The target is a scytalone dehydratase-like domain-containing protein from Aureobasidium.

Target sequence: MSSISQYESELRQLSWLWAYCYDTKDWEKLHTICSSEFKMFYGELDPHLGDKTVPVEDFIAEMSAKTALGDARLKTQHFLGAVMFEQGEEEGTATGTWQVQGLHRRFKDDGEVVRWNAYNYVQHFYRKDGQGQWKLDGLKPSRPLFMDGKPGDVIGDF

Starting minibinder: MKKKKITINDLFDKFPDLDSIFDFIDKWPDNPDVLDEVFKDSDDSSEEAEEEVTKWLLKIFMVFFN

In silico complex, binder last:
């Protein structure tokens, strides 16, 4: 039996790697730190999206798309602030509620740089796998507290 | 009258603060007439507007709000 204090450093490492993988577009590393079935609790943002569990490859395909984070002209920093960790309801699970700043800049071909930033809380879910290794198991983002800029200027080419 | 294709920025221009955009998101599924007012100058039909809003929200929320 372990208390949450015994594994907090591992959970911090997972969430740091999540942000780093997004920002460096390291989708292979992101795959290795996630559970094979990944939980997306997006119903608070939009009831149509709801809550889903998907193969992690599908989650990564969405994030890595050229219309998303996969475009090299889109540069980001997902800055992690303070966190509140909690023991999960199941053995071998936990959550961390993170302050997150998502900073986005699009470097257009004509030399213009446009930006959009969002500021929210994101709950990260963690689970031990069958080998006893902690993995990032899911995400539950809150609605943003505020934003700067316009999403359409950055996301643009849907 | 000419209509233009509406964009994600048009949505955020209509709902410039977060309370108003999320009030729209909460009401929109049960109140399709909200789309008519937001997109009254658009080339899009109401079905096309619903599809486009769904695509925008999926991309924004799943990818960019984390």

All structures and binding outcomes here are computational estimates, and none has been measured.

## Variant 1

The binder gets phenylalanine in place of Leu18, leucine in place of Ile25 and valine in place of Phe61. On the target, Leu18 lies along Pro144 to Met147, Ile25 meets Asp46, and Phe61 covers Leu45, Asp46 and Leu49.

Predicted binding is unchanged, so the starting design stays. Phe18 keeps Pro144 and Met147, Leu25 only grazes Asp46, and Val61 meets Tyr42 and Leu45. The binder's Leu57 now reaches the target's Leu49, perhaps compensating for the smaller valine.

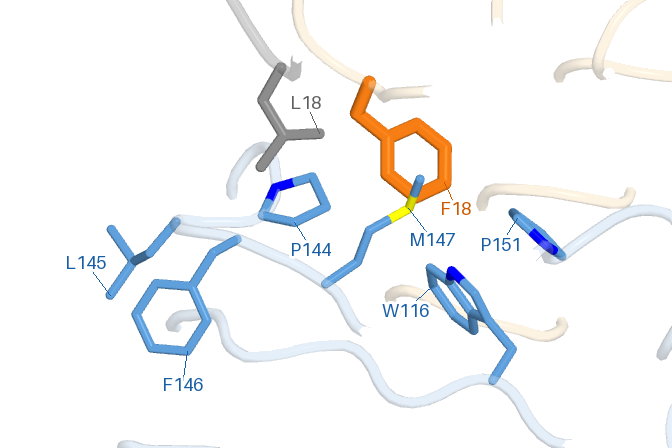
Phenylalanine in place of Leu18 near Pro144 to Met147, with the old side chain gray, the new one orange and target residues blue. The close-ups each come from a single predicted structure, whose polar contacts are dashed; the text goes by what most predictions agree on, which may be fewer bonds.

## Variant 2

The only edit is tyrosine in place of Trp28, which rests against the target's His48.

The score is level, and the edit is dropped. Tyr28 merely brushes Asp46 and His48, suggesting that the larger ring contributes little.

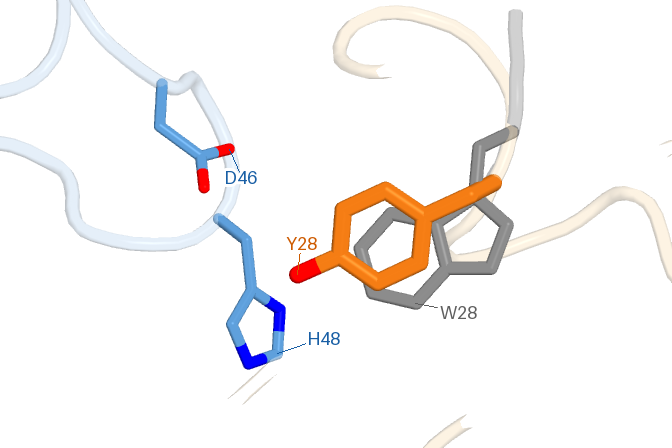
Tyrosine in place of Trp28, with the target's Asp46 and His48.

## Variant 3

This variant has alanine in place of Ile8, glutamate in place of Lys55 and leucine in place of Phe61. Ile8 and Lys55 skim the target's Gly152 and Phe158 respectively, while Phe61 covers Leu45, Asp46 and Leu49.

Predicted affinity holds steady, and nothing is kept. Ala8 meets the target's Ile155, and Glu55 has no lasting partner. Leu61 retains all the phenylalanine's contacts, so this greasy patch apparently does not require a ring.

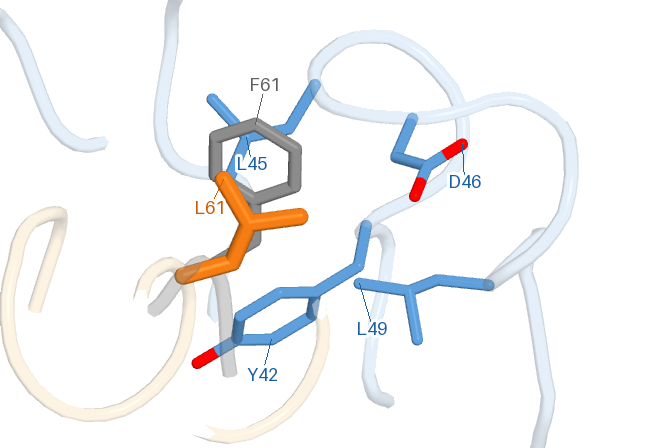
Leucine in place of Phe61, with the target's Tyr42, Leu45, Asp46 and Leu49.

## Variant 4

The edits are leucine in place of Lys59, valine in place of Ile60 and glutamine in place of Asn66. Lys59 hydrogen-bonds to the target's Thr67 and touches Phe158, and Ile60 grazes Trp116, Pro151 and Ile155. The terminal Asn66 sits against Trp18 and Val122 and hydrogen-bonds to Tyr42 and His78.

The predicted effect is neutral, and none is adopted. Leu59 and Val60 both settle against the target's Ile155, while Gln66 holds only Tyr42. New hydrophobic contact may offset the lost polar bonds.

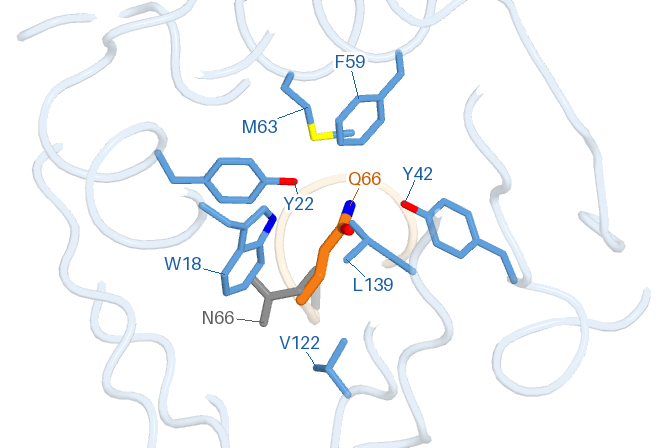
Glutamine in place of Asn66, among target residues including Trp18, Tyr42 and Val122.

## Variant 5

Here we have arginine in place of Ile8, which skims the target's Gly152, and methionine in place of Phe61, which covers Leu45, Asp46 and Leu49.

The variant ties in silico, so the start remains the best design so far. Arg8 hydrogen-bonds to the target backbone at Ile155 and Gly156, but the binder's Asn9 lets go of Lys150 and Gly152, possibly an even trade. Met61 fits against Tyr42, Leu45 and Leu49, as another hydrophobic option.

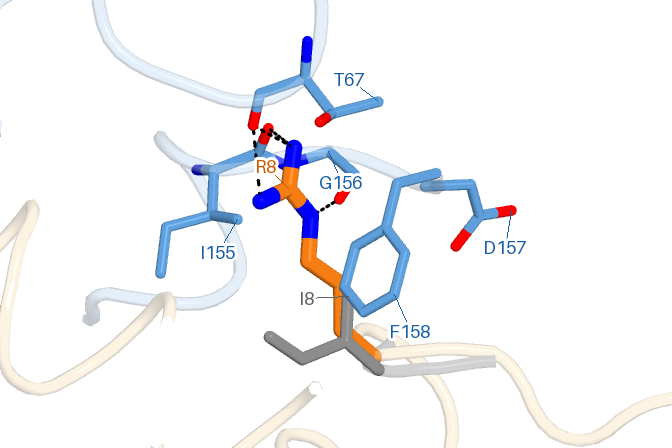
Arginine in place of Ile8 near the target's Ile155 to Phe158, with the old binder laid onto the new pose.

## Variant 6

This tests glutamine in place of Leu18, which lies along the target's Pro144 to Met147.

Predicted binding is no stronger or weaker, and leucine stays. Gln18 still touches Pro144 and Met147 and adds a hydrogen bond to the Pro144 backbone, which may repay the lost nonpolar contact.

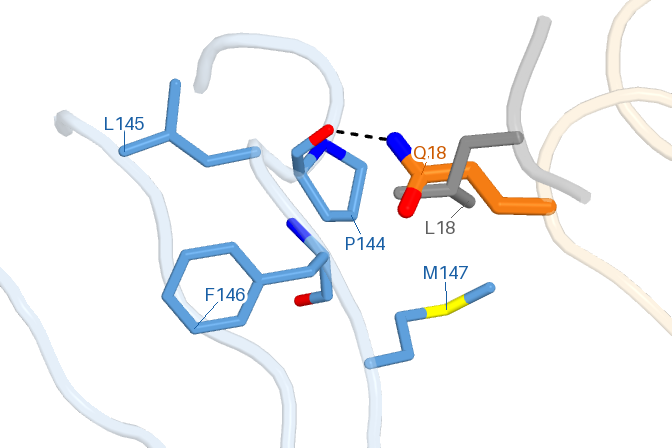
Glutamine in place of Leu18, beside the target's Pro144 to Met147.

## Variant 7

The binder takes valine in place of Ile25, tyrosine in place of Trp28 and glycine in place of Phe64. Ile25 touches the target's Asp46, and Trp28 its His48. Phe64, late in the last helix, is surrounded by Ala68, Leu69, Leu74, His104, Trp116 and Ile155.

The variant outperforms the start in silico and becomes the best design so far. Val25 keeps Asp46, while Tyr28 and Gly64 make only glancing contact. The binder's Lys59, Phe61 and Met62 gain the target's Ile155, Tyr42 and Phe59 respectively. Removing the bulky ring may let this helix seat better. Tyr28 was neutral alone, but the shares of Gly64 and Val25 cannot be separated.

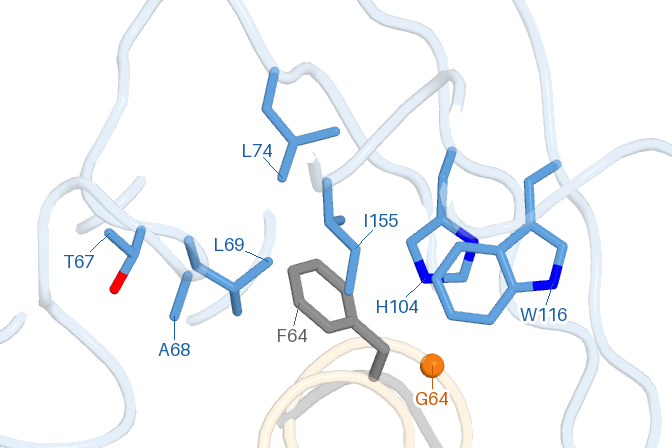
Glycine in place of Phe64, among target residues including Leu69, His104, Trp116 and Ile155.

## Variant 8

The last helix gets proline in place of Lys55, valine in place of Leu58 and arginine in place of Lys59. Lys55 has no regular partner, Leu58 touches the target's Leu49, and Lys59 lies against Thr67 and Ile155.

Predicted affinity is lower, and the edits are discarded. The binder cannot be placed reliably, so contacts offer no explanation. Proline within a helix is a natural suspect, and valine also favors helices less than leucine does.

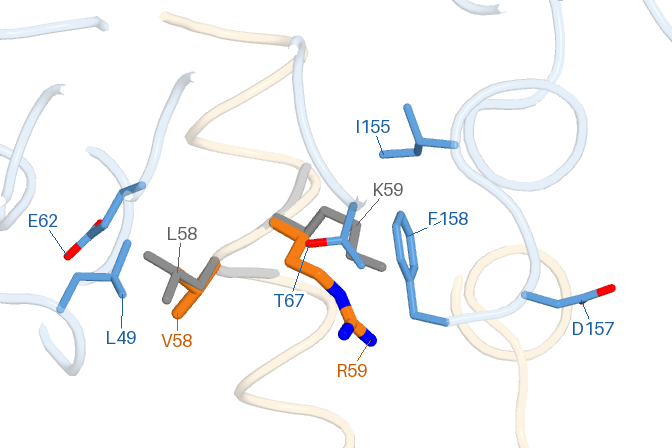
Arginine in place of Lys59 and valine in place of Leu58, with target residues including Leu49, Thr67 and Ile155.

## Variant 9

The edits are tyrosine in place of Phe12, threonine in place of Val25 and glutamine in place of Asp26. Phe12 rests on the target's Met147 and Pro151, Val25 touches Asp46, and Asp26 forms a salt bridge with Arg143.

This variant is inferior by the score and is set aside. Its pose is too uncertain to read. Neutral glutamine cannot make the salt bridge, a plausible cost, though no edit is isolated.

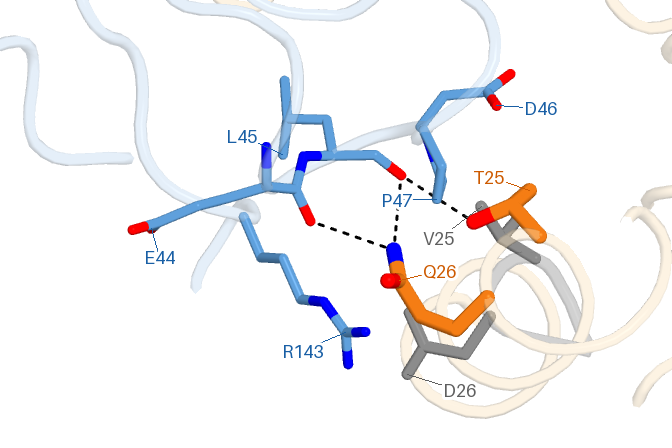
Glutamine in place of Asp26 and threonine in place of Val25, near the target's Asp46 and Arg143.

## Variant 10

The single edit is leucine in place of Phe65, which contacts the target's Leu45, Ala118, Pro144 and Met147 and hydrogen-bonds through its backbone to Asn120.

Predicted affinity is about the same, and phenylalanine stays. Leu65 gives up Ala118 and Met147 but keeps Leu45, Pro144 and the backbone bond, which seem to suffice.

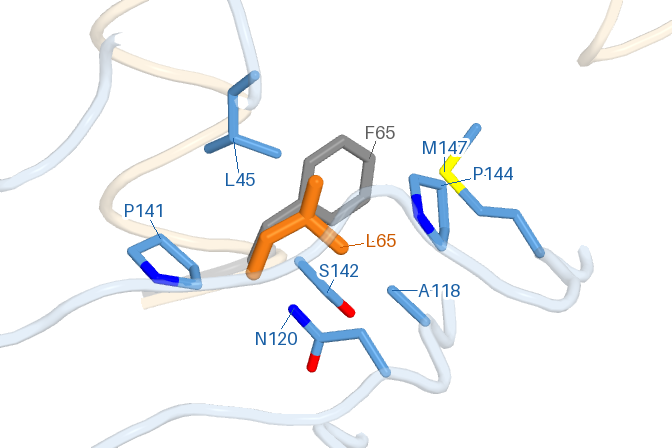
Leucine in place of Phe65, with target residues including Leu45, Asn120 and Pro144.

## Variant 11

This one pairs phenylalanine in place of Leu18 with aspartate in place of Glu50. Leu18 now touches the target's Pro144, Phe146 and Met147, and Glu50 grazes His48.

The predicted effect is negative, so both are dropped. Phe18 swaps Pro144 for Leu145, and Asp50 still only grazes His48. These small shifts explain little, especially as Phe18 was tolerated in variant 1. Aspartate's poorer helix propensity could contribute.

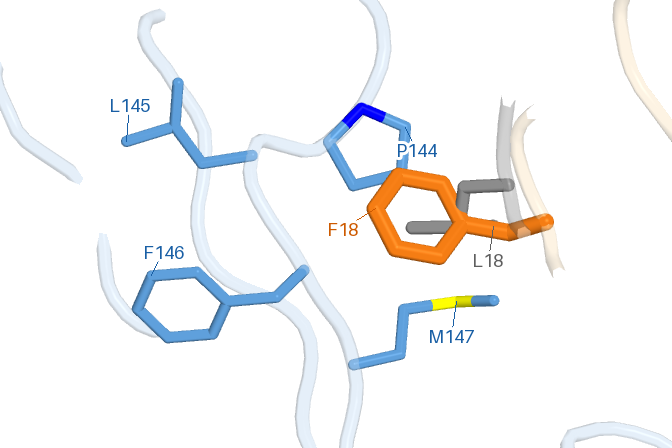
Phenylalanine in place of Leu18, alongside the target's Pro144 to Met147.

## Variant 12

The binder has glutamate in place of Asn9, arginine in place of Lys55 and leucine in place of Phe65. Asn9 touches the target's Lys150 and hydrogen-bonds to Asp153 and the Gly152 backbone. Lys55 is unpartnered, and Phe65 sits among Leu45, Ala118, Pro144 and Met147.

The variant underperforms in silico and is not kept. Glu9 loses the hydrogen bonds, and the binder's Asp13 loses its salt bridge to Lys150. Arg55 finds no partner, and Leu65 keeps only Asn120 and Pro144. Since Leu65 alone was neutral, I suspect the negative charge placed near the target's Asp153.

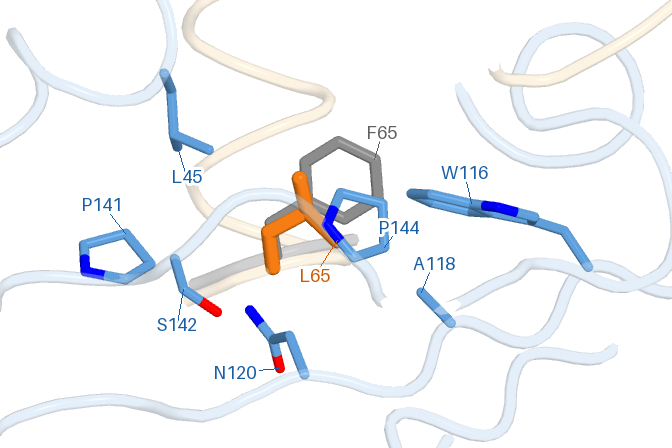
Leucine in place of Phe65, near target residues including Trp116, Asn120 and Pro144.

## Variant 13

Glutamate in place of Asn9 comes with proline in place of Val63. Asn9 bonds to the target's Gly152 and Asp153. Val63 touches Ala68 and Ile155, and its backbone hydrogen-bonds to His104.

Predicted binding is far weaker, and the variant is rejected. No trustworthy pose emerges. The drop exceeds that of the previous Glu9 variant, so proline may add damage by distorting the helix where it meets the target.

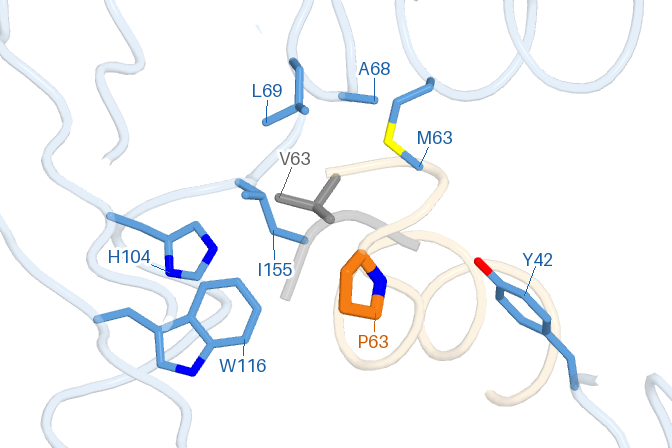
Proline in place of Val63 near the target's Ala68, His104 and Ile155, with the variant laid onto the earlier design's pose.

## Variant 14

The second helix gets leucine in place of Phe22, which lies against the target's Arg143 and Pro144, and isoleucine in place of Tyr28, which brushes Asp46 and His48.

Predicted affinity falls, so neither is retained. Leu22 trades Pro144 for Asp46, and Ile28 has no lasting contact. The binder's Asp26 ends up close to the target's Asp46. Losing the ring on Pro144 and bringing like charges together could both hurt.

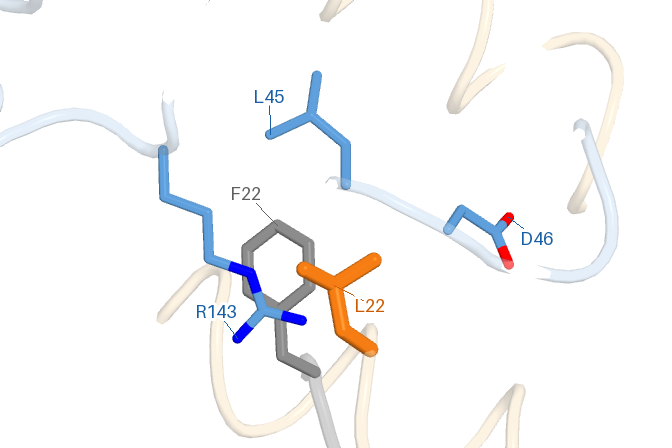
Leucine in place of Phe22 near the target's Leu45, Asp46 and Arg143, with the old binder laid onto the new pose.

## Variant 15

The edits are isoleucine in place of Val25 and asparagine in place of Leu57. Val25 touches the target's Asp46, and Leu57 only skims it.

By the score this is inferior, and the best design so far stands. Ile25 keeps Asp46, Asn57 has no regular partner, and the binder's Lys59 and Ile60 lose target contacts. Polar asparagine may unsettle the last helix, though the restored isoleucine could also matter.

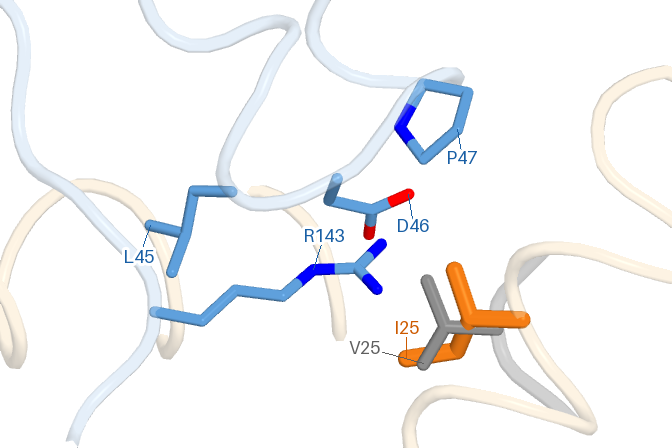
Isoleucine in place of Val25, with the target's Leu45 to Pro47 and Arg143.

## Variant 16

This variant has just tyrosine in place of Phe12, which rests on the target's Met147 and Pro151.

Predicted binding is stronger, making this the best design so far. Tyr12 moves to Gly152 and Gly156 and hydrogen-bonds to the Asp157 backbone. The binder's Pro16 gains Lys150 and its Phe22 gains Leu45, although Asn9 loses its hydrogen bonds. The hydroxyl probably suits this stretch of accessible backbone. In hindsight, variant 9's loss more likely involves Thr25 or Gln26.

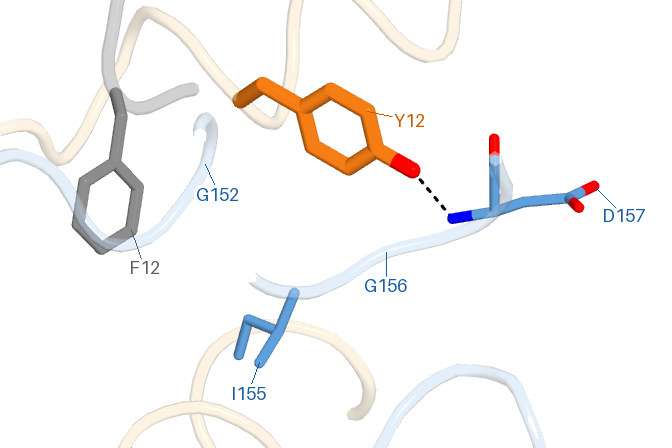
Tyrosine in place of Phe12 near the target's Gly152, Gly156 and Asp157, with the old binder laid onto the new pose.

## Variant 17

Two charges go, with asparagine in place of Asp13 and glutamine in place of Glu50. Asp13 forms a salt bridge with the target's Lys150, and Glu50 grazes His48.

The predicted effect is negligible, and the edits are left behind. Neither amide keeps a steady partner, so the Lys150 salt bridge appears dispensable.

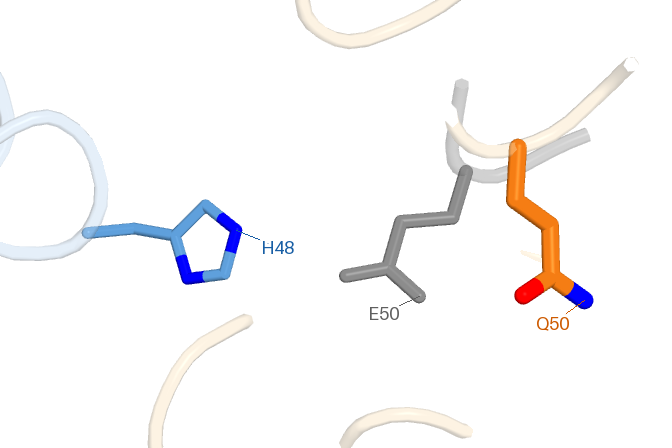
Glutamine in place of Glu50, with the target's His48.

## Variant 18

The binder gets alanine in place of Pro29 and leucine in place of Met62. Pro29 currently has no regular target contact, while Met62 sits among the target's Met40, Tyr42, Phe59, Glu62 and Met63.

The variant is superior by the score, and both edits are kept. Ala29 touches the target's Pro47, and Leu62 retains the methionine's partners except Met40. Alanine may steady the second helix, and the less flexible leucine may fill the hydrophobic pocket at lower entropic cost. Neither is tested alone.

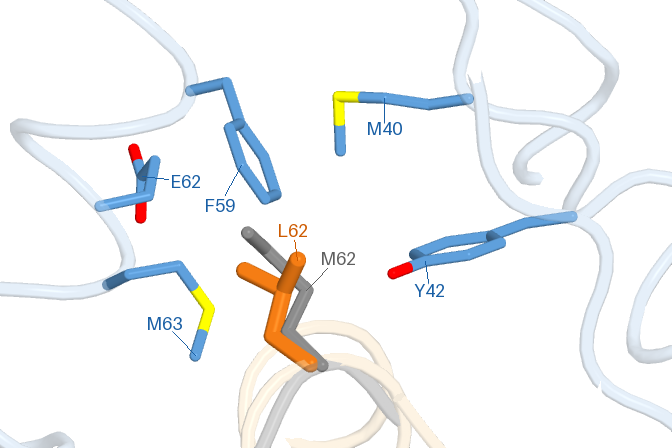
Leucine in place of Met62, among the target's Met40, Tyr42, Phe59, Glu62 and Met63.

## What the predictions favor

Variant 18 is the best overall, with far stronger predicted binding than the start and a confidently modelled interface. It carries Tyr12, Val25, Tyr28, Ala29, Leu62 and Gly64.

Final sequence: MKKKKITINDLYDKFPDLDSIFDFVDKYADNPDVLDEVFKDSDDSSEEAEEEVTKWLLKIFLVGFN

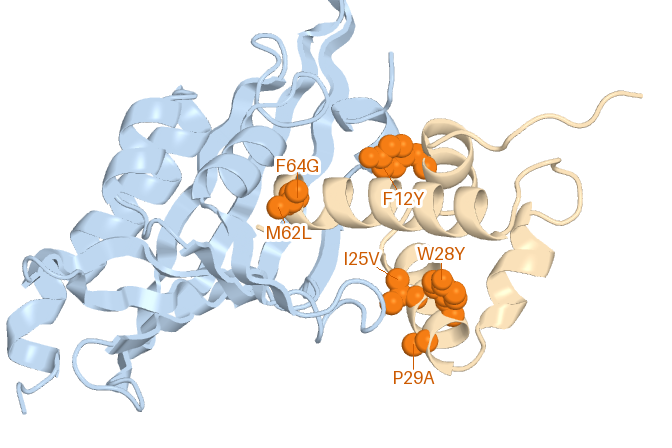
The final complex, with the target pale blue, the binder pale orange and side chains that differ from the start as orange spheres.

The predictions favor a hydrophobic end to the binder's last helix. Phe61 covers the target's Tyr42, Leu45 and Leu49, Leu62 fits against Phe59 and Met63, and Val63 meets Ala68, Leu69 and Ile155. Phe65 touches Ala118, Pro144 and Met147, and the terminal Asn66 bonds to His78. Positions 61 and 65 tolerate aliphatic replacements. Position 64 appears to suit a tiny residue, although glycine was only tested with other edits.

Elsewhere, the clearest single gain is tyrosine at binder position 12, beside the target's Pro151 to Gly156. The second helix favors a ring at 22 over Pro144, an acid at 26 facing Arg143, and small residues at 25 and 29, all inferred from combined edits. Leu18 works against Pro144 to Met147, though glutamine does as well.

Variants with proline inside the last helix, glutamate at 9 or asparagine at 57 all have lower predicted affinity, so those are the likeliest things to avoid. More contact is no guarantee either, since new hydrogen bonds from Arg8 and Gln18 bring no net predicted gain.